The binder covered a surface formed by several helices and a C-terminal loop of its target, a DUF3572 domain-containing protein from Paracoccaceae. The sequence used may represent one domain of that protein.

Target sequence: MAAAGRNSPTDFAEALALKALEFLSRRGDLLNVFLGSTGMSADDLRARLSDPEVLAAAMDFLMLDDRWVVDFATEAGINPEKILAVRRQLPGGDLPHWT

Starting nanobody (VHH): QVQLVESGGGLVQAGGSLRLACIASGRTSLIYAMAWFRQAPGKEREFVAAINWRDGSTYYGESVKGRFTISRDNAKNTVYLQMNRLKPEDTAVYFCAARSISLGSPSDPKAYQFWGQGTQVTVSS

Here is the predicted structure of the unmutated complex.
């Protein structure tokens, strides 16, 4: 697959979220837990890899555990704080002001 | 990471009302939606109601629609379940749940990552 033209913040966020899915797939049963939480089969996930809501869900799942976030950031060669910036570029990235 | 504490359970006669509360604490910025589930002895856990944190959309199980109302207090990270016209079949342990993932059915327990300890509701005839 060619990566030409992927230089926008949104393109970076989508690419990183795909790497997050790859990270989850290599860690025991984490991908299966993710699929169960979202109601998707493995085939559903494969068909929806360009869906921003699926990508956002993957990042939300990763952020459930600080150790996963740190390990992933190390593998990806980025600052863990960048994970929050990436999440904001995907659907539902910020919560409304409640307090 | 997120702690949920329920309150307001108790014994009530049929036709009566109760209001449950669930207070979330810890990393509450992770919360996408909150819900109530219930489980009677010997039965599977049943979806009661859910509320989306971001847009306030509500969802109800068919057995409680029209009698129960879910609501939230944004400032207190609290979700309420107002239960009116209670019936003996509403007797169960009621669990508060929270989910951080936007995909998944609001009625599926597997969609919820955080759970409270539960509060007993007993409806006597």
């Amino acid at each position: 697959m060619a990566a030409a033209g992927r230089n926008s913040p949104t393109d970076f966020a989508e690419a990183l979220a795909l790497k997050a899915l790859e990270f989850l797939s290599r860690r025991g049963d984490l991908l299966n837990v993710f699929l169960g939480s979202t109601g998707m089969s493995a085939d559903d996930l494969r068909a929806r890899l360009s869906d921003p809501e699926v990508l956002a869900a993957a990042m939300d799942f990763l952020m459930l555990d600080d150790r996963w976030v740190v390990d992933f950031a190390t593998e990806a060669g980025i600052n863990p704080e960048k994970i929050l910036a990436v999440r904001r570029q995907l659907p539902g990235g910020d919560l409304p002001h409640w307090t | 990471q997120v702690q949920l504490v329920e309150s307001g359970g108790g014994l009530v006669q049929a036709g009566g009302s109760l209001r449950l509360a669930c207070i979330a604490s810890g990393r509450t910025s992770l919360i996408y939606a909150m819900a109530w589930f219930r489980q009677a002895p010997g039965k599977e856990r049943e979806f009661v109601a859910a509320i989306n944190w971001r847009d306030g959309s509500t969802y109800y199980g068919e057995s409680v629609k029209g009698r129960f109302t879910i609501s939230r207090d944004n400032a207190k990270n609290t979700v309420y379940l107002q239960m009116n016209r209670l019936k003996p079949e509403d007797t169960a342990v009621y669990f508060c749940a929270a989910r951080s993932i936007s995909l998944g059915s609001p009625s599926d327990p597997k969609a919820y990552q955080f759970w409270g300890q539960g509060t007993q509701v007993t409806v006597s005839s």

All structures and binding outcomes were computed, and none was measured. Residues were numbered sequentially along each chain, without an antibody numbering scheme. Mutated residues belong to the binder, and their contact partners to the target. Each design was made from, and compared with, the best design so far, called the incumbent.

## Design 1: L30I and R54F

L30 in CDR1 grazed M63. R54 in CDR2 lay against G92 and L95, hydrogen-bonded to the G92 backbone and sat near the like-charged R87. Evaluated against the target, the variant showed a large predicted loss in affinity. It could not be placed reliably. Phenylalanine removed a possible repulsion but also the capacity to hydrogen-bond, which may have mattered more.

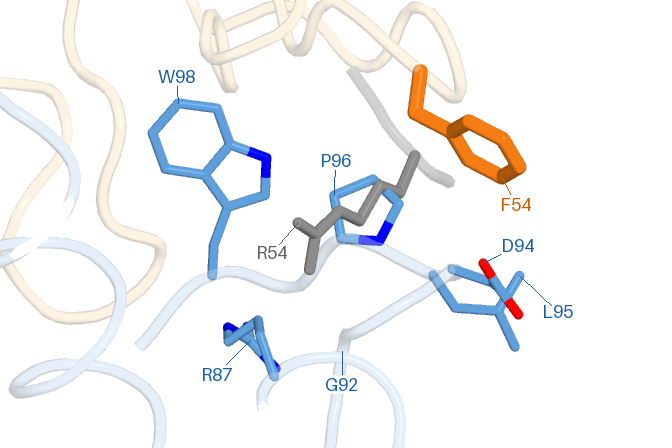
R54F is shown near target R87, G92 and L95, with the old side chain gray, the new one orange and target residues blue. Dashes in these pictures mark polar contacts in a single prediction; a bond that most other predictions lack is treated as absent in the text.

## Design 2: S29Y and Y32H

Neither S29 nor Y32, both in CDR1, had a stable target contact. The variant was predicted to gain substantial affinity and became the incumbent. Y29 rested on L84, while H32 hydrogen-bonded to D60 and met L95. The binder's S102 also bonded to D60 and its A75 backbone to T99, while its R54 left R87, L95 and the G92 hydrogen bond. Better polar pairing of the D60 carboxylate probably helped, although neither mutation was isolated.

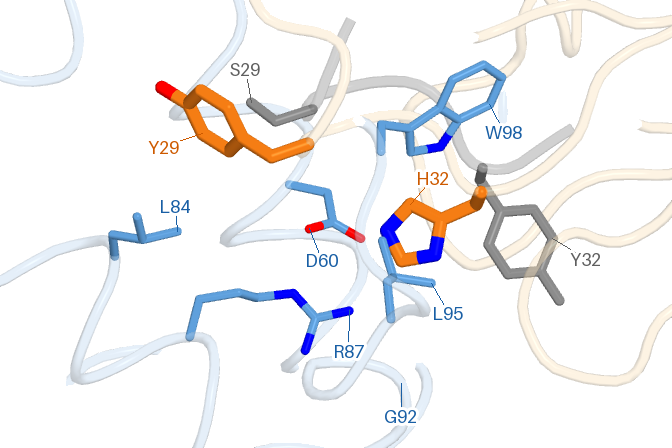
Y32H and S29Y are shown with target D60, L84 and L95.

## Design 3: Y29P and I101N

Y29 contacted L84, and I101 in CDR3 lay against A57, D60 and F61. With both mutations applied, predicted binding went down sharply. The binding mode was unresolved. Asparagine probably suited the nonpolar A57 and F61 poorly, and proline may have distorted CDR1.

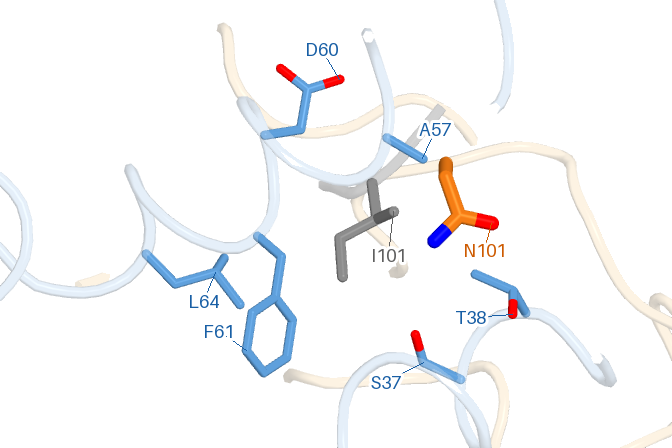
I101N is shown with target A57, D60 and F61.

## Design 4: R27I and I31F

In CDR1, R27 formed a salt bridge with D66 and I31 leaned on W98. Relative to the incumbent, the pair lowered predicted affinity. F31 still met W98, but I27 had no lasting contact, and the binder's A75 lost its bond to T99. Removal of the charge pair was a plausible cause.

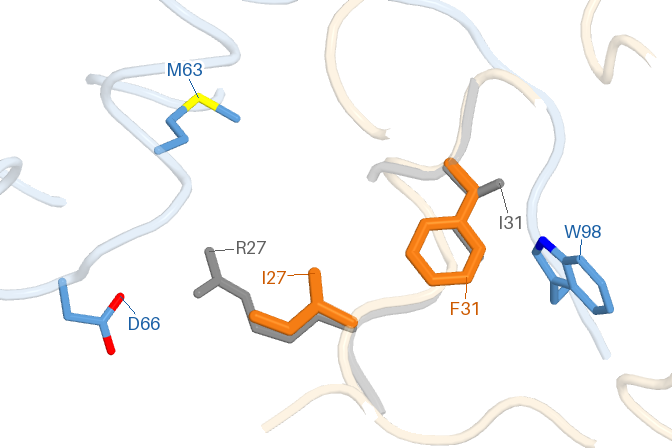
I31F and R27I are shown with target M63, D66 and W98.

## Design 5: L103K and D108R

In CDR3, L103 nestled among T38, E53, V54 and A57, while D108 brushed G36. Assessment of this variant predicted a large loss in affinity. No dependable complex emerged. Despite the nearby acidic E53, the site probably favored a hydrocarbon side chain over a charged lysine.

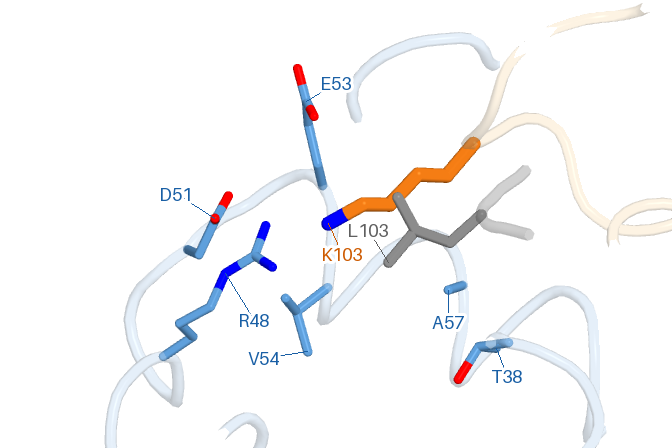
L103K is shown with target T38, E53, V54 and A57.

## Design 6: I31F and G104Q

I31 contacted W98, and G104 in CDR3 lay at the edge of S37 and T38. The variant lost much of its predicted affinity, and its placement was uncertain. Because I31F had allowed a defined complex in design 4, suspicion fell on glutamine, which may have crowded the helix or restricted a turn requiring glycine.

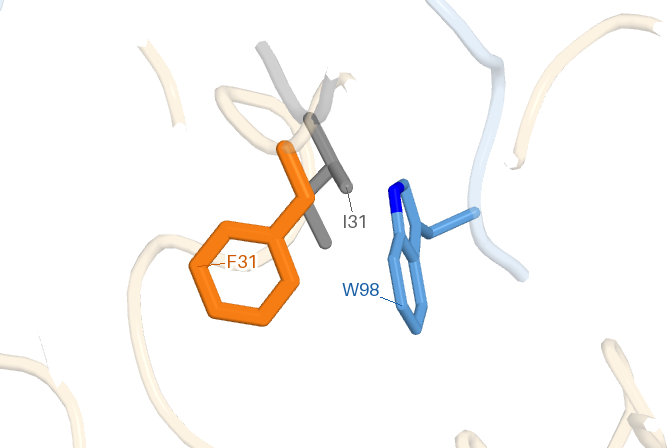
I31F is shown beside target W98.

## Design 7: M34S and D108E

M34 in CDR1 touched W98, whereas D108 only skimmed G36. When both were replaced, modelled binding went down. Neither new residue held a target contact. The binder's L30 settled against M63, but its A75 lost the T99 bond. Serine was probably too short to replace methionine against the indole ring.

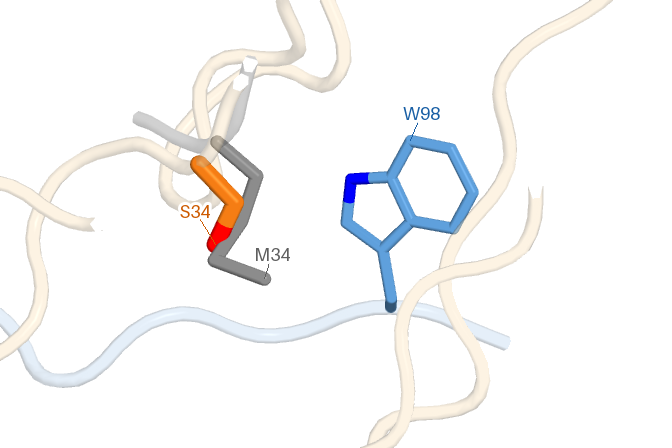
M34S is shown beside target W98.

## Design 8: M34W and K110S

M34 lay against W98, and K110 in CDR3 lightly touched G36 and S37. With the incumbent as baseline, these mutations reduced predicted affinity. S110 remained peripheral and W34 did not engage the target. The binder also lost the contact of its R54 with G92 and of its A75 with T99. Both a smaller and a larger residue at 34 had thus lost W98, suggesting a need for methionine's size or flexibility.

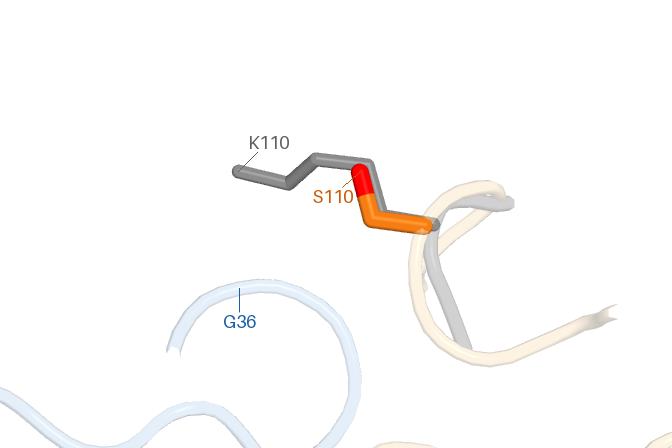
K110S is shown beside target G36.

## Design 9: S100D and S102N

In CDR3, S100 grazed D60 and L64, while S102 hydrogen-bonded to D60 through both backbone and side chain. The computed result was a large loss in affinity, with no trustworthy binding geometry. Aspartate probably repelled D60, and the longer asparagine may have been unable to reproduce serine's bond.

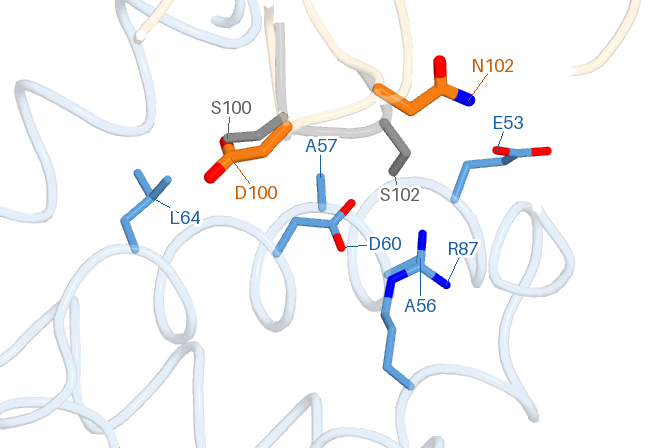
S102N and S100D are overlaid on the earlier design's pose, near target A57, D60 and L64.

## Design 10: H32Y and S100A

H32 hydrogen-bonded to D60 and contacted L95, while S100 bordered D60 and L64. This variant lost predicted affinity. A100 remained marginal, and the restored Y32 made no persistent contact. The binder's S102 also lost its bonds to D60, although its L30 gained contact with M63. Mirroring design 2, this suggested that histidine helped organize the bonding around D60, though S100A may have contributed.

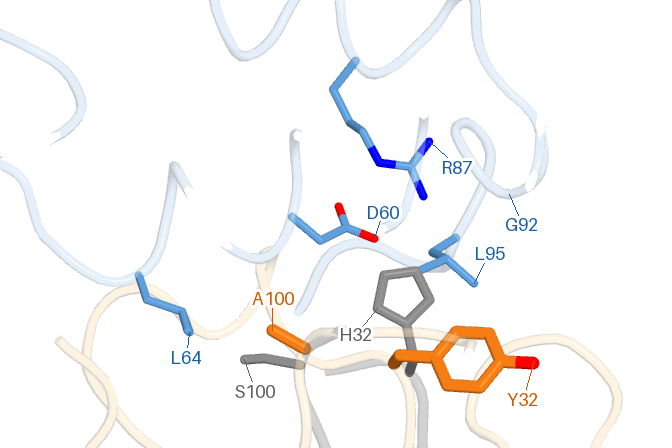
H32Y and S100A are shown with target D60, L64 and L95.

## Design 11: T28A and S100D

T28 in CDR1 lay against W98 and bonded to it through its own backbone; S100 was at the fringe of D60 and L64. With these mutations, expected binding fell steeply, and no orientation was well supported. Alanine offered W98 less surface, while aspartate again brought a likely repulsion with D60.

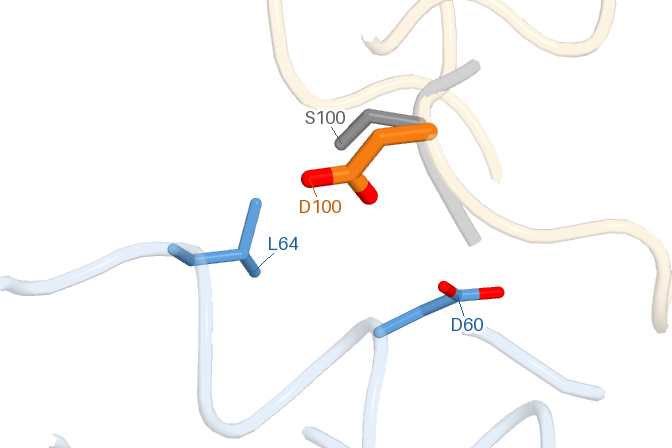
S100D is overlaid on the earlier design's pose, near target D60 and L64.

## Design 12: R54F and L103H

R54 contacted G92, and L103 occupied the site lined by T38, E53, V54 and A57. Against the incumbent, the pair greatly lowered predicted affinity. The complex was poorly defined. A flat, polar imidazole probably fitted the leucine site badly, but R54F had also accompanied a large loss in design 1.

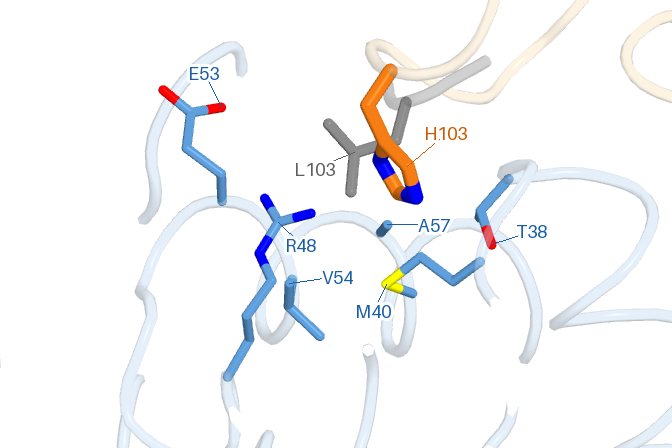
L103H is overlaid on the earlier design's pose, among target T38, E53, V54 and A57.

## Design 13: I101K and F114I

I101 met A57, D60 and F61, and F114 in CDR3 covered L64. Evaluation predicted a large drop in affinity, and the interface could not be assigned. Any attraction between lysine and D60 was probably outweighed by placing a charge against A57 and F61. Isoleucine may also have covered L64 less well.

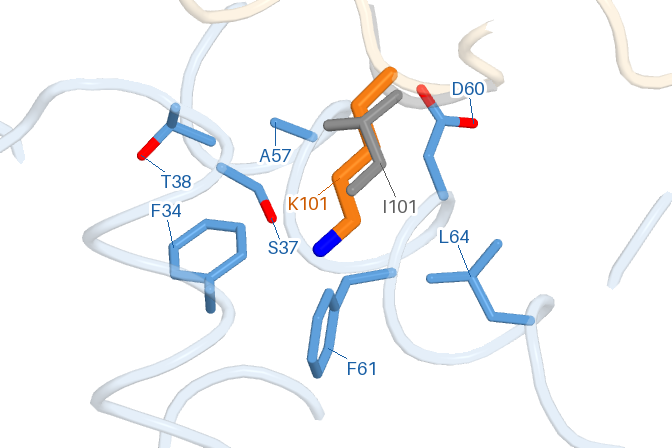
I101K is overlaid on the earlier design's pose, near target A57, D60 and F61.

## Design 14: I31L and L103S

I31 rested on W98, and L103 on T38, E53, V54 and A57. The variant was predicted to lose substantial affinity and adopted no reliable orientation. Small, polar serine probably left the site around V54 and A57 unfilled, although an effect of the milder I31L could not be excluded.

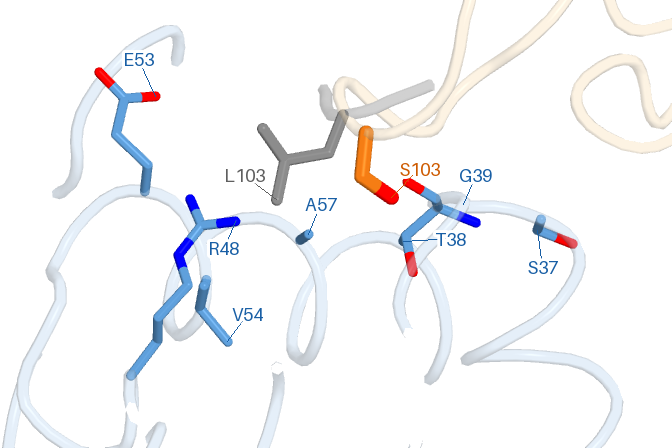
L103S is overlaid on the earlier design's pose, among target T38, E53, V54 and A57.

## Design 15: S102P and D108P

S102 hydrogen-bonded to D60, and D108 was in slight contact with G36. Once both prolines were introduced, modelled binding went down sharply. P102 merely grazed D60, P108 disengaged, and the binder's H32 and A75 lost their bonds to D60 and T99. New contacts with M63 and L95 did not compensate. Proline has neither a backbone NH nor a hydroxyl, which probably dismantled the bonding around D60.

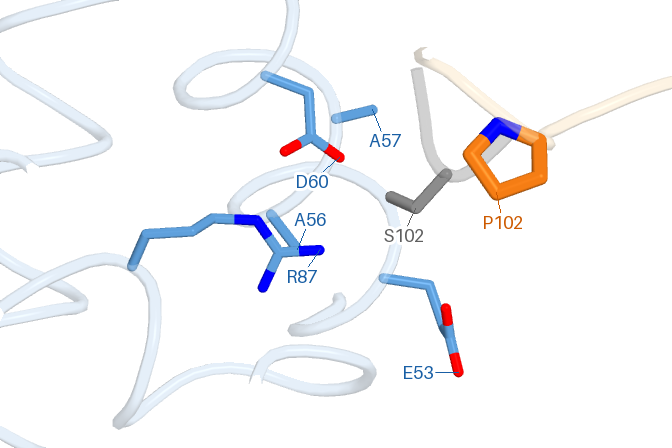
S102P is shown with target A57, D60 and R87.

## Design 16: L30G and S100F

L30 brushed M63 and L95, and S100 brushed D60 and L64. Compared with the incumbent, the pair raised predicted affinity, and both mutations were carried forward. F100 lay against L64, which the binder's F114 no longer contacted, and G30 only skimmed L95. The binder's A75 lost its T99 bond. An aromatic ring may have covered L64 better than serine, alanine or aspartate could, though glycine's share was unknown.

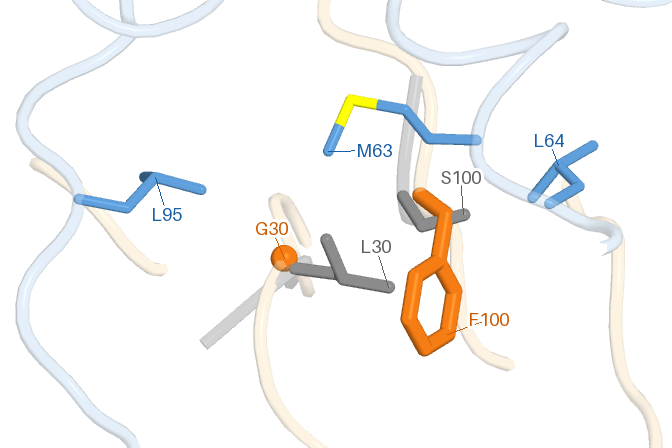
S100F and L30G are shown with target M63, L64 and L95.

## Design 17: I101V and L103I

I101 contacted A57, D60 and F61, while L103 contacted T38, E53, V54 and A57. The computed outcome was a gain in affinity, and this design became the incumbent. Both new residues kept those partners. The binder's S102 gained a hydrogen bond to the A57 backbone, while its K110 lost a backbone bond to S37. Reshaping these nonpolar side chains may have seated CDR3 more closely on the helix.

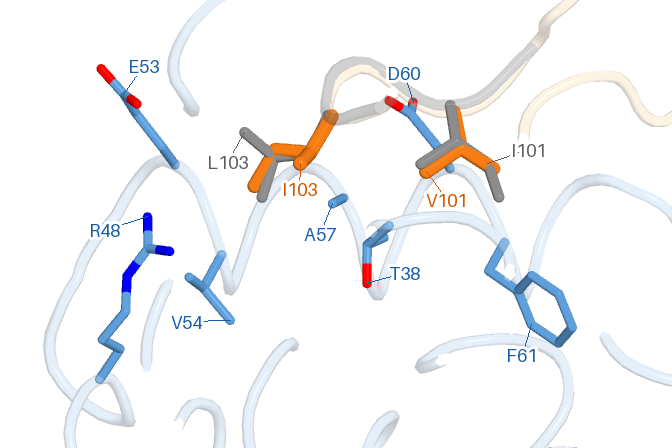
L103I and I101V are shown with target T38, V54, A57 and F61.

## Design 18: I103V and Q113V

I103 sat among T38, E53, V54 and A57, and Q113 in CDR3 touched L64. The variant lost a large part of its predicted affinity, and no credible arrangement was found. Valine may have been too short to fill the first site or to reach L64 from the second.

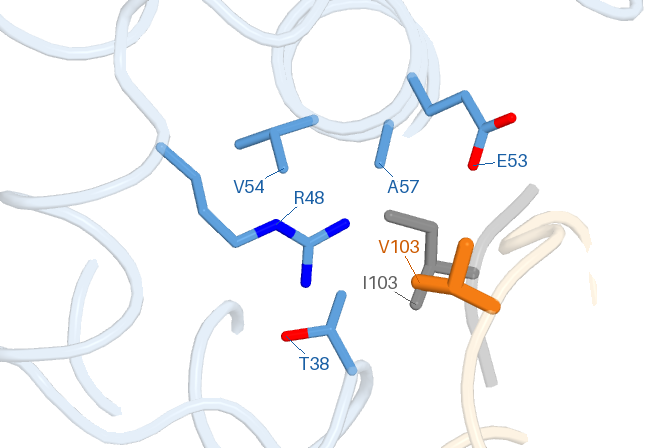
I103V is overlaid on the earlier design's pose, among target T38, E53, V54 and A57.

## Design 19: Y29D and S102F

Y29 by then only grazed L84 and W98, while S102 hydrogen-bonded to D60 and the A57 backbone. With both replaced, predicted binding fell markedly, leaving the binding mode undetermined. Phenylalanine lacked serine's hydroxyl and probably crowded the helix, while aspartate placed a charge beside nonpolar residues.

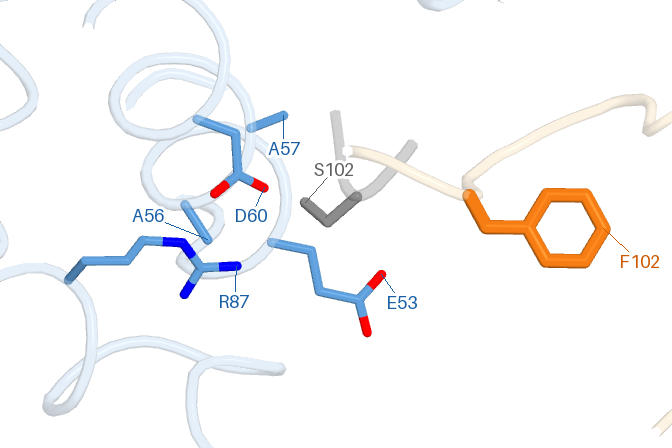
S102F is overlaid on the earlier design's pose, near target A56, A57 and D60.

## Final design and target preferences

Design 17 was the best overall, with a confidently modelled interface and much higher predicted affinity than the start. It carried S29Y, L30G, Y32H, S100F, I101V and L103I.

Final sequence: QVQLVESGGGLVQAGGSLRLACIASGRTYGIHAMAWFRQAPGKEREFVAAINWRDGSTYYGESVKGRFTISRDNAKNTVYLQMNRLKPEDTAVYFCAARFVSIGSPSDPKAYQFWGQGTQVTVSS

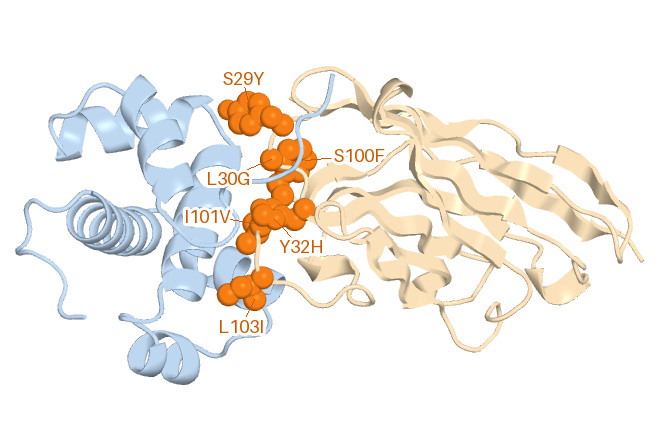
The final complex is shown with the target pale blue, the binder pale orange and side chains differing from the start as orange spheres.

Because mutations came in pairs, preferences at single positions remained inferences. The predictions favored a CDR3 with nonpolar side chains flanking a small hydrogen-bond donor. On the binder, this meant phenylalanine at 100 against L64, valine or isoleucine at 101 against A57 and F61, and isoleucine or leucine at 103 against T38, E53, V54 and A57. The target's D60 was best served by the binder's S102 and H32 together. In the target's loop, W98 was surrounded by the binder's A24, T28, I31, W53 and N77, and D94 formed a salt bridge with the binder's R54. The predictions also favored retaining the binder's R27, M34, G104 and Q113, on weaker evidence.

They disfavored aspartate at binder position 100, polar or charged residues at 101 and 103, shortening at 103, and phenylalanine at 54. Every replacement tried for the binder's S102 accompanied a large predicted loss.